# Antibody replacements against a Salinibacter ruber transcriptional regulator

The target is a transcriptional regulator with an XRE-family HTH domain from Salinibacter ruber.

Target sequence: MTKSDLADRVREVRTEQGLTQQEVADRLGKTIQAVSKAENYTPKDGMTGFRITILEELTGEEVRGPLYEMD

Starting antibody Fv, numbered sequentially along each chain: VH: QVQLKESGPGLVAPSQSLSITCTVSGLSLSKNSINWVRQPPGKGLEWLGMIYSSGAELYNSTLKSRLSISKDNSKSQIFLKMNSLQTIDDARYYCVRLKTLKYKPNYWGQGTLVTVSA VL: QAVVTQESALTTSPGETVTLTCRSSTGAVTGNNLVNWVQEKPDHLFTGLIGATSTRNPGVPARFSGSLIGDKAALTITGAQTEDEAIYFCALRYRGLWVFGGGTKLTVL

The two are predicted to dock like this:
């Protein structure tokens, strides 16, 4: 999966569970702006670790396979 | 069978550092988060922090400057380090799986008693 | 800072239904708080009962149920038994932290 796919996956999982960005932010002690940034890929944004953390929090499953930069 | 087992020093001198190891069996640390919790004698429970399967860490904000959580997935071990212990840190220390998802159960270790000798 | 409040003590009898509550100082308890209930028995034996508000751990008797009632989380024991005498803690997920209540000592006479 690419790093862009990871950001898309964060948005997909959140919306599939009926959670708002604010609810995710509240759960993690982060800002809504940080959650929004996690859902919107920008090359070299430094958000890969946070995206993985969100997915673990919401799904409990590890991110499978290597992560590729698609830039 | 899932088992969490804490191993610590028992006695610690004031101002010294505490190191506790949680050894996990029946769970993969690459797939499961683990929390640290303590219970002072005769008191309630206090959450200290957690480590995600990814290695990301969260800490109790009042204790954050003194705490460090780390792990070694290959050894199935999680480590708690706490600096600058005082008698207020007397407690039984537990590693714990707290449930965030329907399909992953809670698990508690037996705890290890830590006494700060004054 | 979130403060989580539980009844300090409750007394029940075998066969009765008892409900323990868990309230947050920050507002209504919701599913986003992922409430956990844990039982403490002598000597320092902790058993996770319920997580994610209402989901029982494997092996936990069906008489234990978790729910949201009004603005609080609740642990209901339907048909209490003498071995249910214990201290019960709730924990809430709040702003990246887990916050424990003070615990309820349940006596079964």
């Amino acid at each position: 999966m690419t790093k862009s796919d990871l950001a898309d996956r964060v948005r997909e999982v959140r919306t599939e569970q009926g959670l708002t960005q604010q609810e995710v932010a509240d759960r993690l002690g982060k800002t809504i702006q940080a959650v929004s940034k996690a859902e919107n890929y920008t090359p070299k944004d430094g958000m890969t670790g946070f995206r993985i953390t969100i997915l673990e929090e919401l799904t409990g499953e590890e991110v499978r396979g290597p992560l590729y930069e698609m830039d | 069978q899932v088992q969490l087992k804490e191993s610590g020093p028992g006695l610690v001198a004031p101002s010294q550092s505490l190191s506790i190891t949680c050894t996990v069996s029946g769970l993969s640390l690459s797939k499961n988060s683990i929390n640290w919790v303590r219970q002072p004698p005769g008191k309630g429970l206090e959450w200290l922090g957690m480590i995600y399967s990814s290695g990301a860490e969260l800490y109790n904000s009042t204790l954050k400057s003194r705490l460090s959580i780390s792990k070694d997935n290959s050894k199935s071990q999680i480590f708690l380090k706490m600096n600058s212990l005082q008698t207020i840190d007397d407690a039984r220390y537990y590693c714990v799986r707290l449930k965030t998802l329907k399909y992953k159960p809670n698990y508690w270790g037996q705890g290890t008693l830590v006494t700060v000798s004054a | 800072q979130a403060v989580v409040t539980q009844e300090s003590a409750l007394t029940t009898s075998p066969g009765e239904t008892v409900t323990l509550t868990c309230r947050s100082s920050t507002g209504a308890v919701t599913g986003n708080n992922l409430v956990n209930w844990v039982q403490e028995k002598p000597d320092h034996l902790f058993t996770g009962l319920i997580g994610a508000t209402s989901t029982r751990n494997p092996g936990v008797p069906a008489r234990f149920s978790g729910s949201l009632i009004g603005d609080k989380a609740a642990l209901t024991i339907t048909g209490a038994q003498t071995e249910d005498e214990a201290i019960y803690f709730c924990a809430l997920r709040y702003r990246g932290l887990w916050v424990f209540g003070g615990g309820t000592k349940l006596t079964v006479l």

All structures and effects on binding are computed predictions, not experimental measurements.

## Round 1: VH S33N

VH S33, in CDR-H1, only grazes target E56. Would S33N strengthen the binder's grip?

Result: No, the predicted grip is much weaker. The variant has no reliable pose. Asparagine is longer than serine and may not fit beside the glutamate. The starting design remains the baseline.

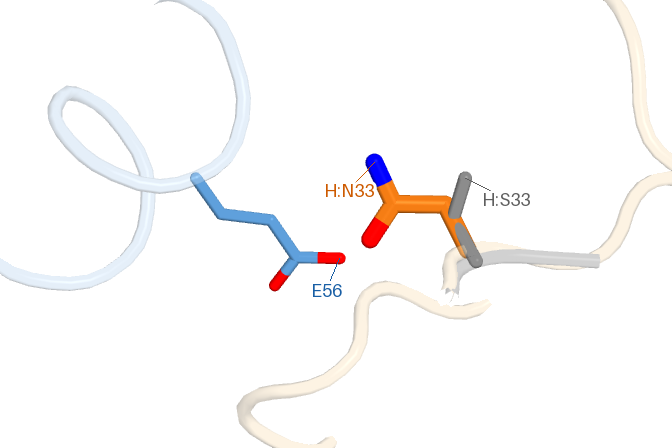
VH S33N near target E56, with the old side chain gray, the new one orange and target residues blue. In every panel, a dashed line is a polar contact in that particular model; the description keeps to bonds found in a majority of the models.

## Round 2: VH Y52R

VH Y52, in CDR-H2, rests against target T53 and E56 and hydrogen-bonds to E57. Is Y52R tolerated without loss of affinity?

Result: No, predicted affinity falls sharply, and the model cannot place the binder with confidence. Arginine might seem suited to nearby glutamates, but its charge apparently cannot substitute for tyrosine's flat ring and hydroxyl.

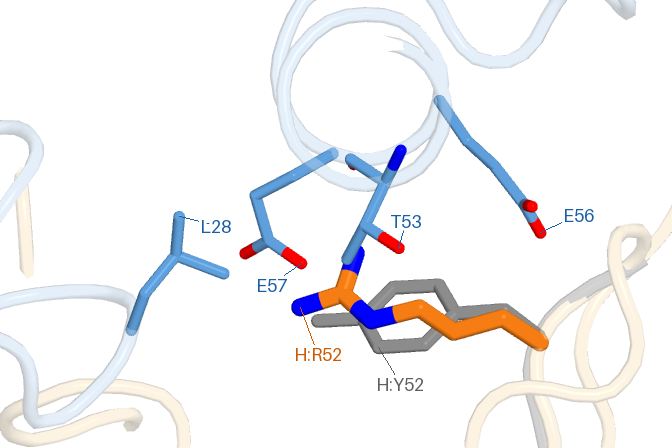
VH Y52R with target T53, E56 and E57.

## Round 3: VH K104R and VL L34F/T55N

VH K104 hydrogen-bonds to the backbone of target G60, VL L34 leans on target R27, and VL T55 has no lasting contact. Do these replacements improve or worsen binding?

Result: They greatly worsen predicted binding, leaving the pose uncertain. The bulkier arginine or phenylalanine could crowd the interface, but their effects cannot be separated.

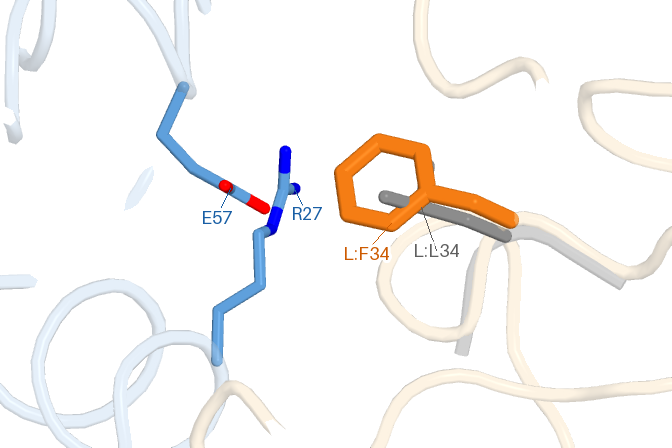
VL L34F with target R27 and E57.

## Round 4: VH L101H

VH L101, in CDR-H3, lies against target T59 and G60. Would the L101H variant bind more weakly than the baseline, or more strongly?

Result: More strongly, the prediction says. Histidine keeps those contacts and also reaches target L58. Elsewhere, VH S33 gains backbone and side-chain hydrogen bonds to target E56, VH S54 trades its backbone bond to E56 for a bond to target T53, and VH Y103 loses its bond to the target T59 backbone.

A flat, polar ring may suit this helix end, with its exposed backbone, better than branched leucine does. VH L101H joins the baseline.

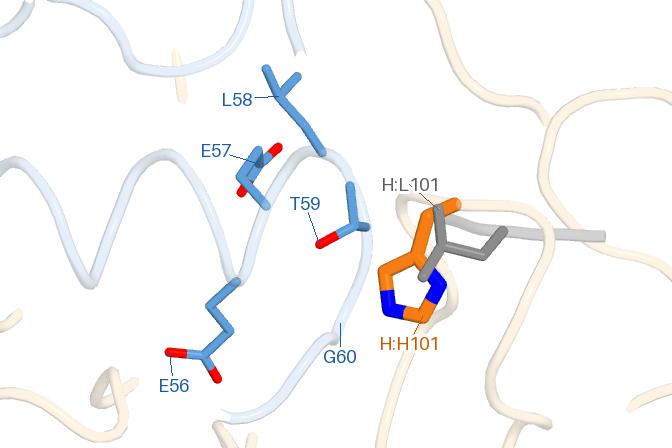
VH L101H with target L58, T59 and G60.

## Round 5: VH S54G

VH S54, in CDR-H2, now touches target G49 and hydrogen-bonds to T53. Would S54G tighten the grip?

Result: No, it loosens the predicted grip, and no dependable pose emerges. Glycine offers no side chain to meet the target helix and may also make the loop more flexible.

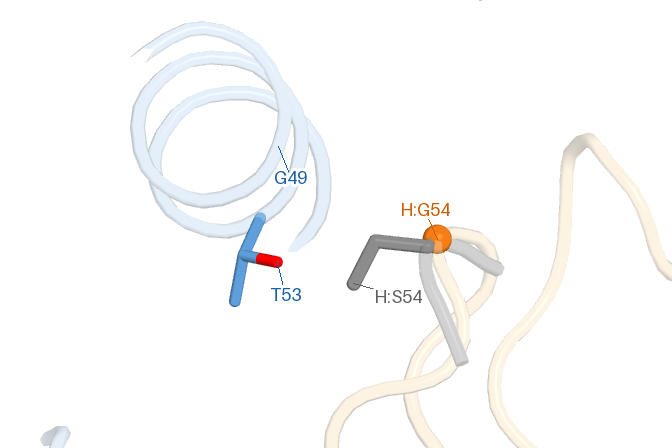
VH S54G with target G49 and T53.

## Round 6: VH H101I and VL L34M/R93W

VH H101 covers target L58, T59 and G60, and VL L34 touches target R27. VL R93 hydrogen-bonds to the R27 backbone and forms a salt bridge with target E57. Are these replacements tolerated without loss of affinity?

Result: No, the computed loss is large and the pose unresolved. Tryptophan cannot make the salt bridge, and isoleucine gives up the helpful histidine. Either could contribute, as could methionine.

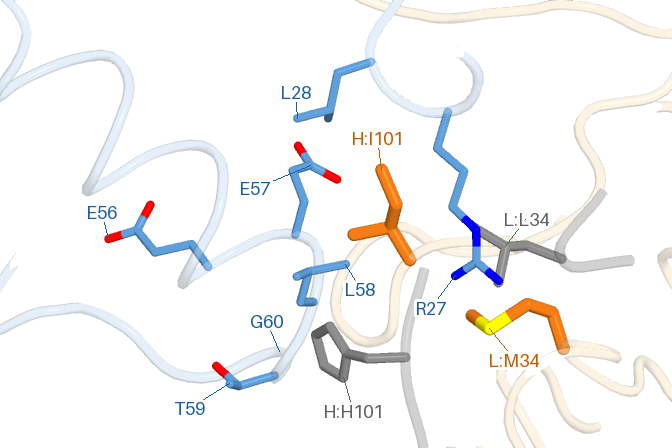
VH H101I and VL L34M with target R27, L58, T59 and G60.

## Round 7: VL N32L

VL N32, in CDR-L1, nestles against target E23 and R27, hydrogen-bonding to the E23 backbone and to R27. Does N32L improve or worsen binding?

Result: It worsens modelled binding considerably, with no convincing pose. Leucine is similar in size, but its side chain cannot hydrogen-bond, which suggests that the amide matters.

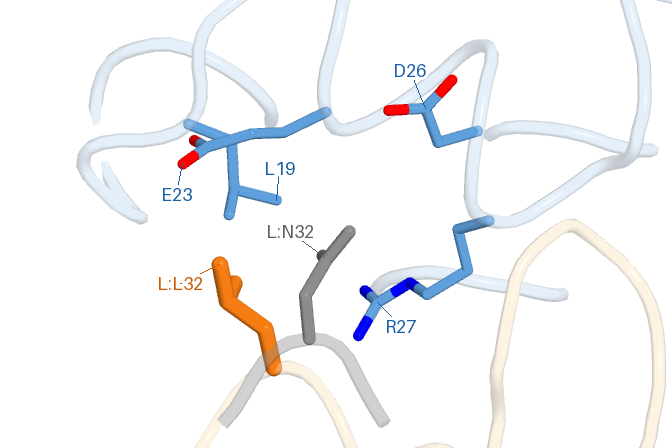
VL N32L with target E23, D26 and R27.

## Round 8: VH Y103D and VL N32G/R93E

VH Y103 rests on target T59, VL N32 bonds to target E23 and R27, and VL R93 links the R27 backbone with target E57. Would this variant bind more weakly or more strongly?

Result: Far more weakly, most likely, as it has no trustworthy predicted pose. The replacements remove a ring and an amide and add negative charge against an acidic surface. Repulsion between VL E93 and target E57 is plausible but not isolated.

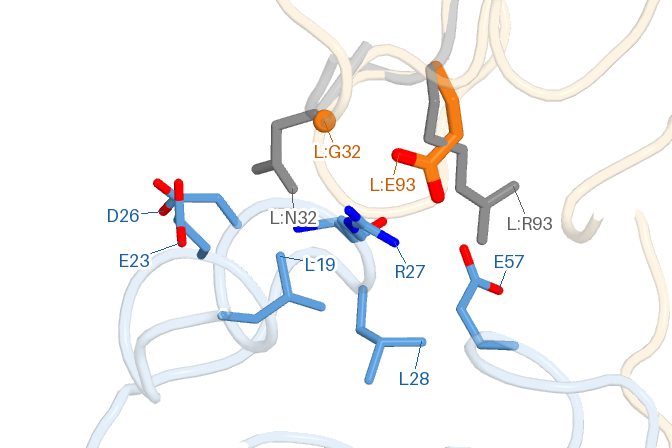
VL N32G/R93E with target E23, R27 and E57.

## Round 9: VL N32D

VL N32 hydrogen-bonds to target R27 and the backbone of E23. Would N32D strengthen the binder's hold?

Result: No, the predicted hold is much weaker and the pose doubtful. Aspartate could in principle pair with R27, but it lacks asparagine's hydrogen-bond donor and brings negative charge near target E23 and D26. Together with N32L, this suggests that matching the shape is not enough.

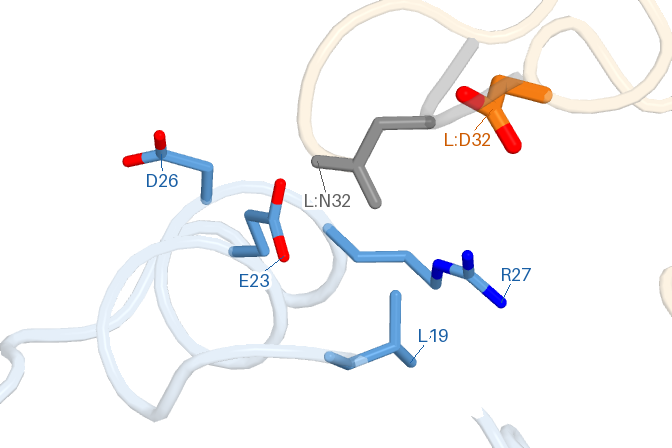
VL N32D with target E23, D26 and R27.

## Round 10: VH K31N/T100H and VL L34Q

VH K31 lies against target E62 in a salt bridge. VH T100 touches target E57 and hydrogen-bonds to its backbone, while VL L34 meets target R27. Is this combination tolerated without loss of affinity?

Result: No, predicted affinity drops, and the binder's placement is uncertain. Histidine may be too large for threonine's place, or glutamine too polar for leucine's. The salt bridge is also given up, and this round cannot apportion the loss.

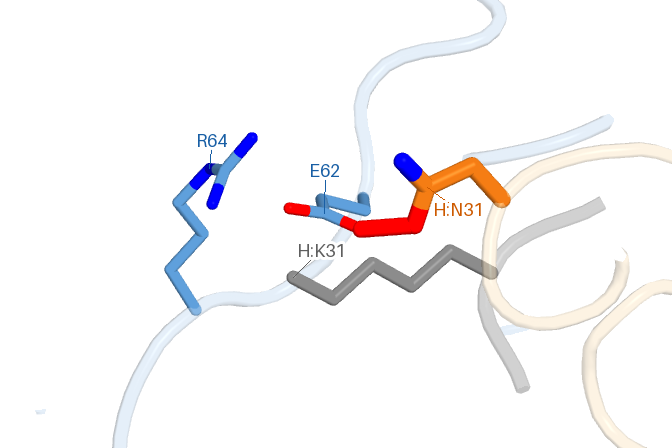
VH K31N with target E62 and R64.

## Round 11: VH S53D

VH S53, in CDR-H2, hydrogen-bonds to target E56 through both backbone and side chain. Does S53D improve or worsen binding?

Result: It worsens predicted binding greatly, and the model finds no secure pose. A hydroxyl that can donate a bond to E56 becomes a carboxylate that probably repels it.

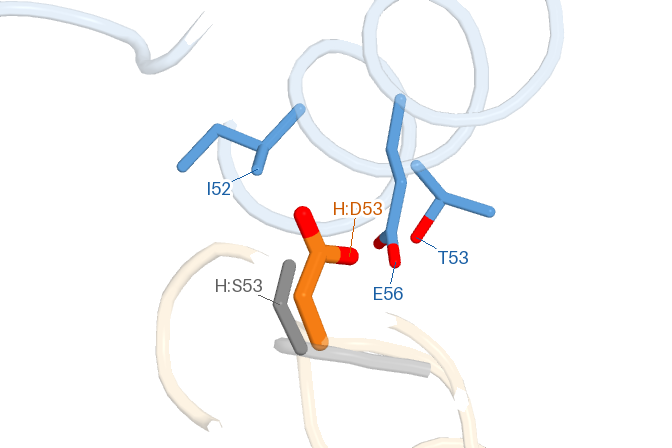
VH S53D with target I52, T53 and E56.

## Round 12: VH Y52Q

In the baseline, VH Y52 sits against target T53 and hydrogen-bonds to E57. Would the Y52Q variant bind more weakly or more strongly?

Result: Much more weakly, by prediction, and without a reliable pose. Glutamine, like arginine, can donate hydrogen bonds, so the two losses point to a need for tyrosine's rigid ring and the placement of its hydroxyl.

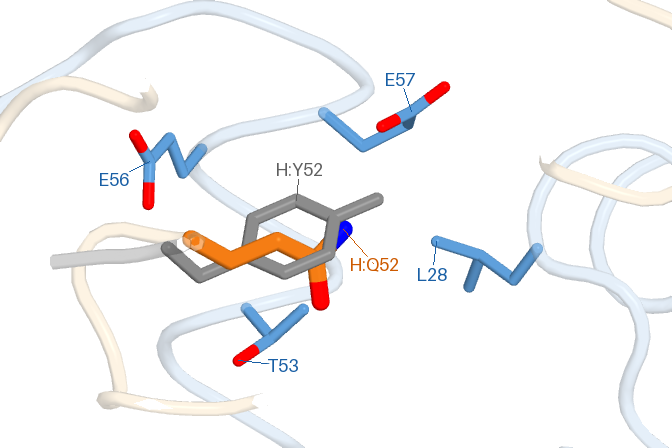
VH Y52Q with target T53, E56 and E57.

## Round 13: VL L34K

VL L34, in CDR-L1, leans on target R27. Would L34K strengthen the grip?

Result: No, the computed grip weakens sharply and the pose is unsettled. Lysine puts a positive charge beside an arginine, where leucine probably supplies a compact nonpolar surface. The earlier replacements here also belong to weaker variants, though only this one is tested alone.

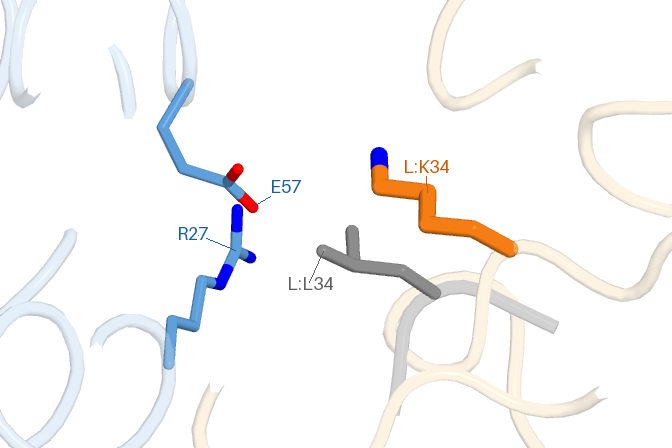
VL L34K with target R27 and E57.

## Round 14: VH Y103L

VH Y103, in CDR-H3, rests on target T59. Is Y103L tolerated without loss of affinity?

Result: No, predicted affinity declines. Leucine makes no lasting target contact. VH K31 also stops lying against target E62, and VH T100 loses both its close contact and its hydrogen bond with target E57. The longer aromatic side chain may both reach T59 and steady the neighboring loops.

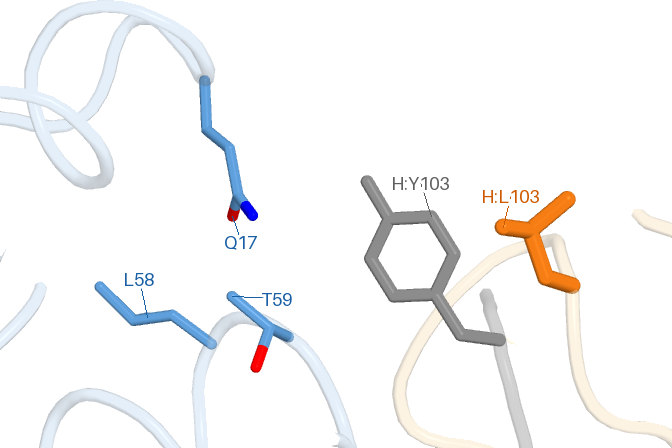
VH Y103L with target Q17, L58 and T59.

## Round 15: VH Y52S/K104L and VL G96Y

VH Y52 meets target T53 and E57, and VH K104 touches target G60 and hydrogen-bonds to its backbone. VL G96 makes a backbone-to-backbone bond with target R27. Do these replacements improve or worsen binding?

Result: They worsen expected binding severely, and no clear pose remains. Losing the ring, losing the amine and adding bulk where the backbones meet are all plausible causes.

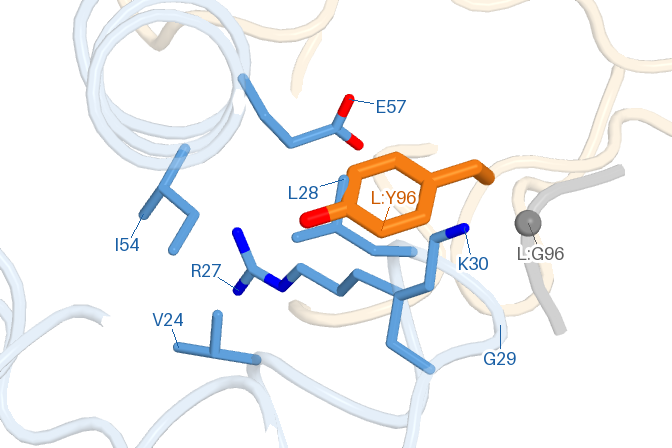
VL G96Y with target R27, L28 and G29.

## Round 16: VH K31N/S54H and VL R93K

VH K31 forms a salt bridge with target E62, and VH S54 meets target G49 and T53. VL R93 bonds to the target R27 backbone and pairs with target E57. Would this variant bind more weakly or more strongly?

Result: Much more strongly, according to the prediction. VH N31 stays against E62, with a hydrogen bond in place of the salt bridge. VH H54 gives up the T53 bond but lies against G49 and target I52. VL K93 preserves arginine's interactions.

The histidine may fill the space that glycine leaves on the target helix, but no replacement can be credited alone. K31N also appears in the weaker round 10 variant, so its own effect is unclear. All three join the baseline.

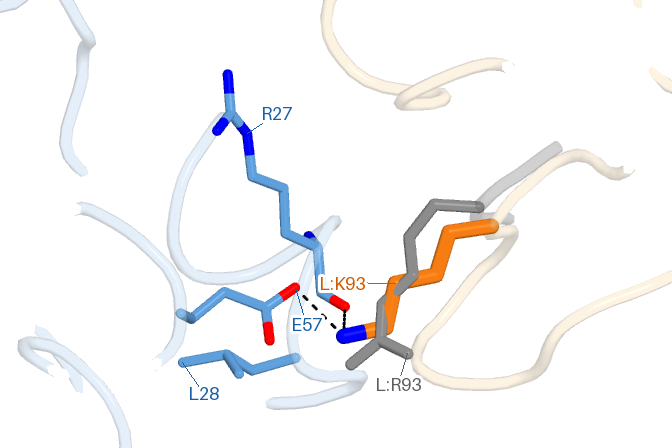
VL R93K with target R27, L28 and E57.

## Round 17: VH S53T/Y103D and VL K93R

VH S53 hydrogen-bonds to target E56, and VH Y103 touches target T59. VL K93 links the target R27 backbone with target E57. Would these replacements strengthen the grip?

Result: No, the predicted grip is far weaker. VH T53 keeps the bonds to E56 and presses against it, while VH D103 has no stable contact. VL R93 retains the salt bridge but not the backbone bond. VH H54 gains contact and a hydrogen bond with target T53, and VL R95 reaches target G29. However, VH N31 no longer lies against target E62, and VH S33 loses its bonds to E56.

Removing the tyrosine is a likely contributor, given round 14, although threonine's extra methyl and the restored arginine may also matter.

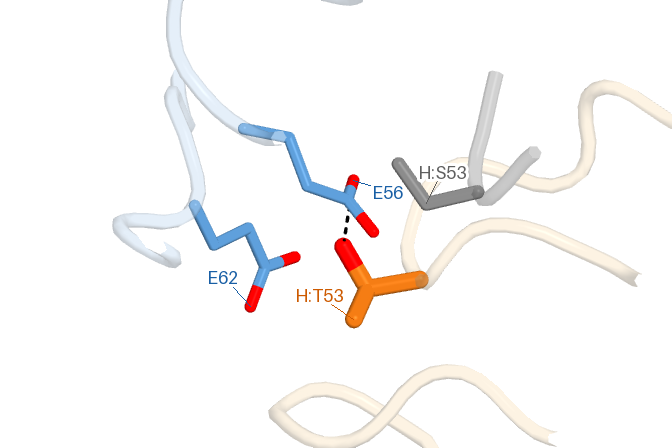
VH S53T with target E56 and E62.

## What the target wants from a binder

The best design is the round 16 variant, carrying VH K31N/S54H/L101H and VL R93K. It is predicted to bind far better than the start, with moderate confidence in its modelled interface.

Final sequence: VH: QVQLKESGPGLVAPSQSLSITCTVSGLSLSNNSINWVRQPPGKGLEWLGMIYSHGAELYNSTLKSRLSISKDNSKSQIFLKMNSLQTIDDARYYCVRLKTHKYKPNYWGQGTLVTVSA VL: QAVVTQESALTTSPGETVTLTCRSSTGAVTGNNLVNWVQEKPDHLFTGLIGATSTRNPGVPARFSGSLIGDKAALTITGAQTEDEAIYFCALKYRGLWVFGGGTKLTVL

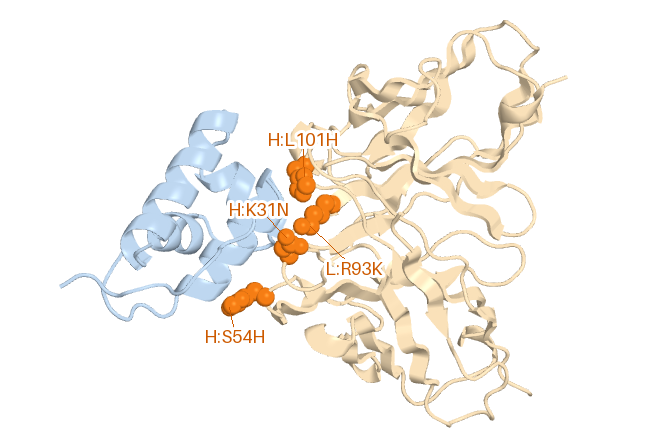
The final complex, with the target pale blue, the binder pale orange and side chains that differ from the start as orange spheres.

Around acidic target E56 and E57, the predictions favor small hydroxyl donors at VH S33 and S53, an aromatic donor at VH Y52, and a positive side chain at VL 93. VH T100 adds a bond to the E57 backbone.

Along target L58 to G60, they favor rings at VH H101 and Y103, with VH K104 bonding to the backbone. Histidine at VH 101 is the only gain traced to a single replacement. VH H54 against target G49 and I52, and VH N31 beside target E62, are supported only in combination with VL K93.

At target E23 to R27, they favor a neutral amide at VL N32 and a nonpolar leucine at VL 34, with VL R95 and G96 close enough for backbone bonds.

The predictions argue against acidic side chains at VH 53 or VL 32, lysine at VL 34, extra bulk at VH 33, glycine at VH 54, and giving up the tyrosine at VH 52 or 103.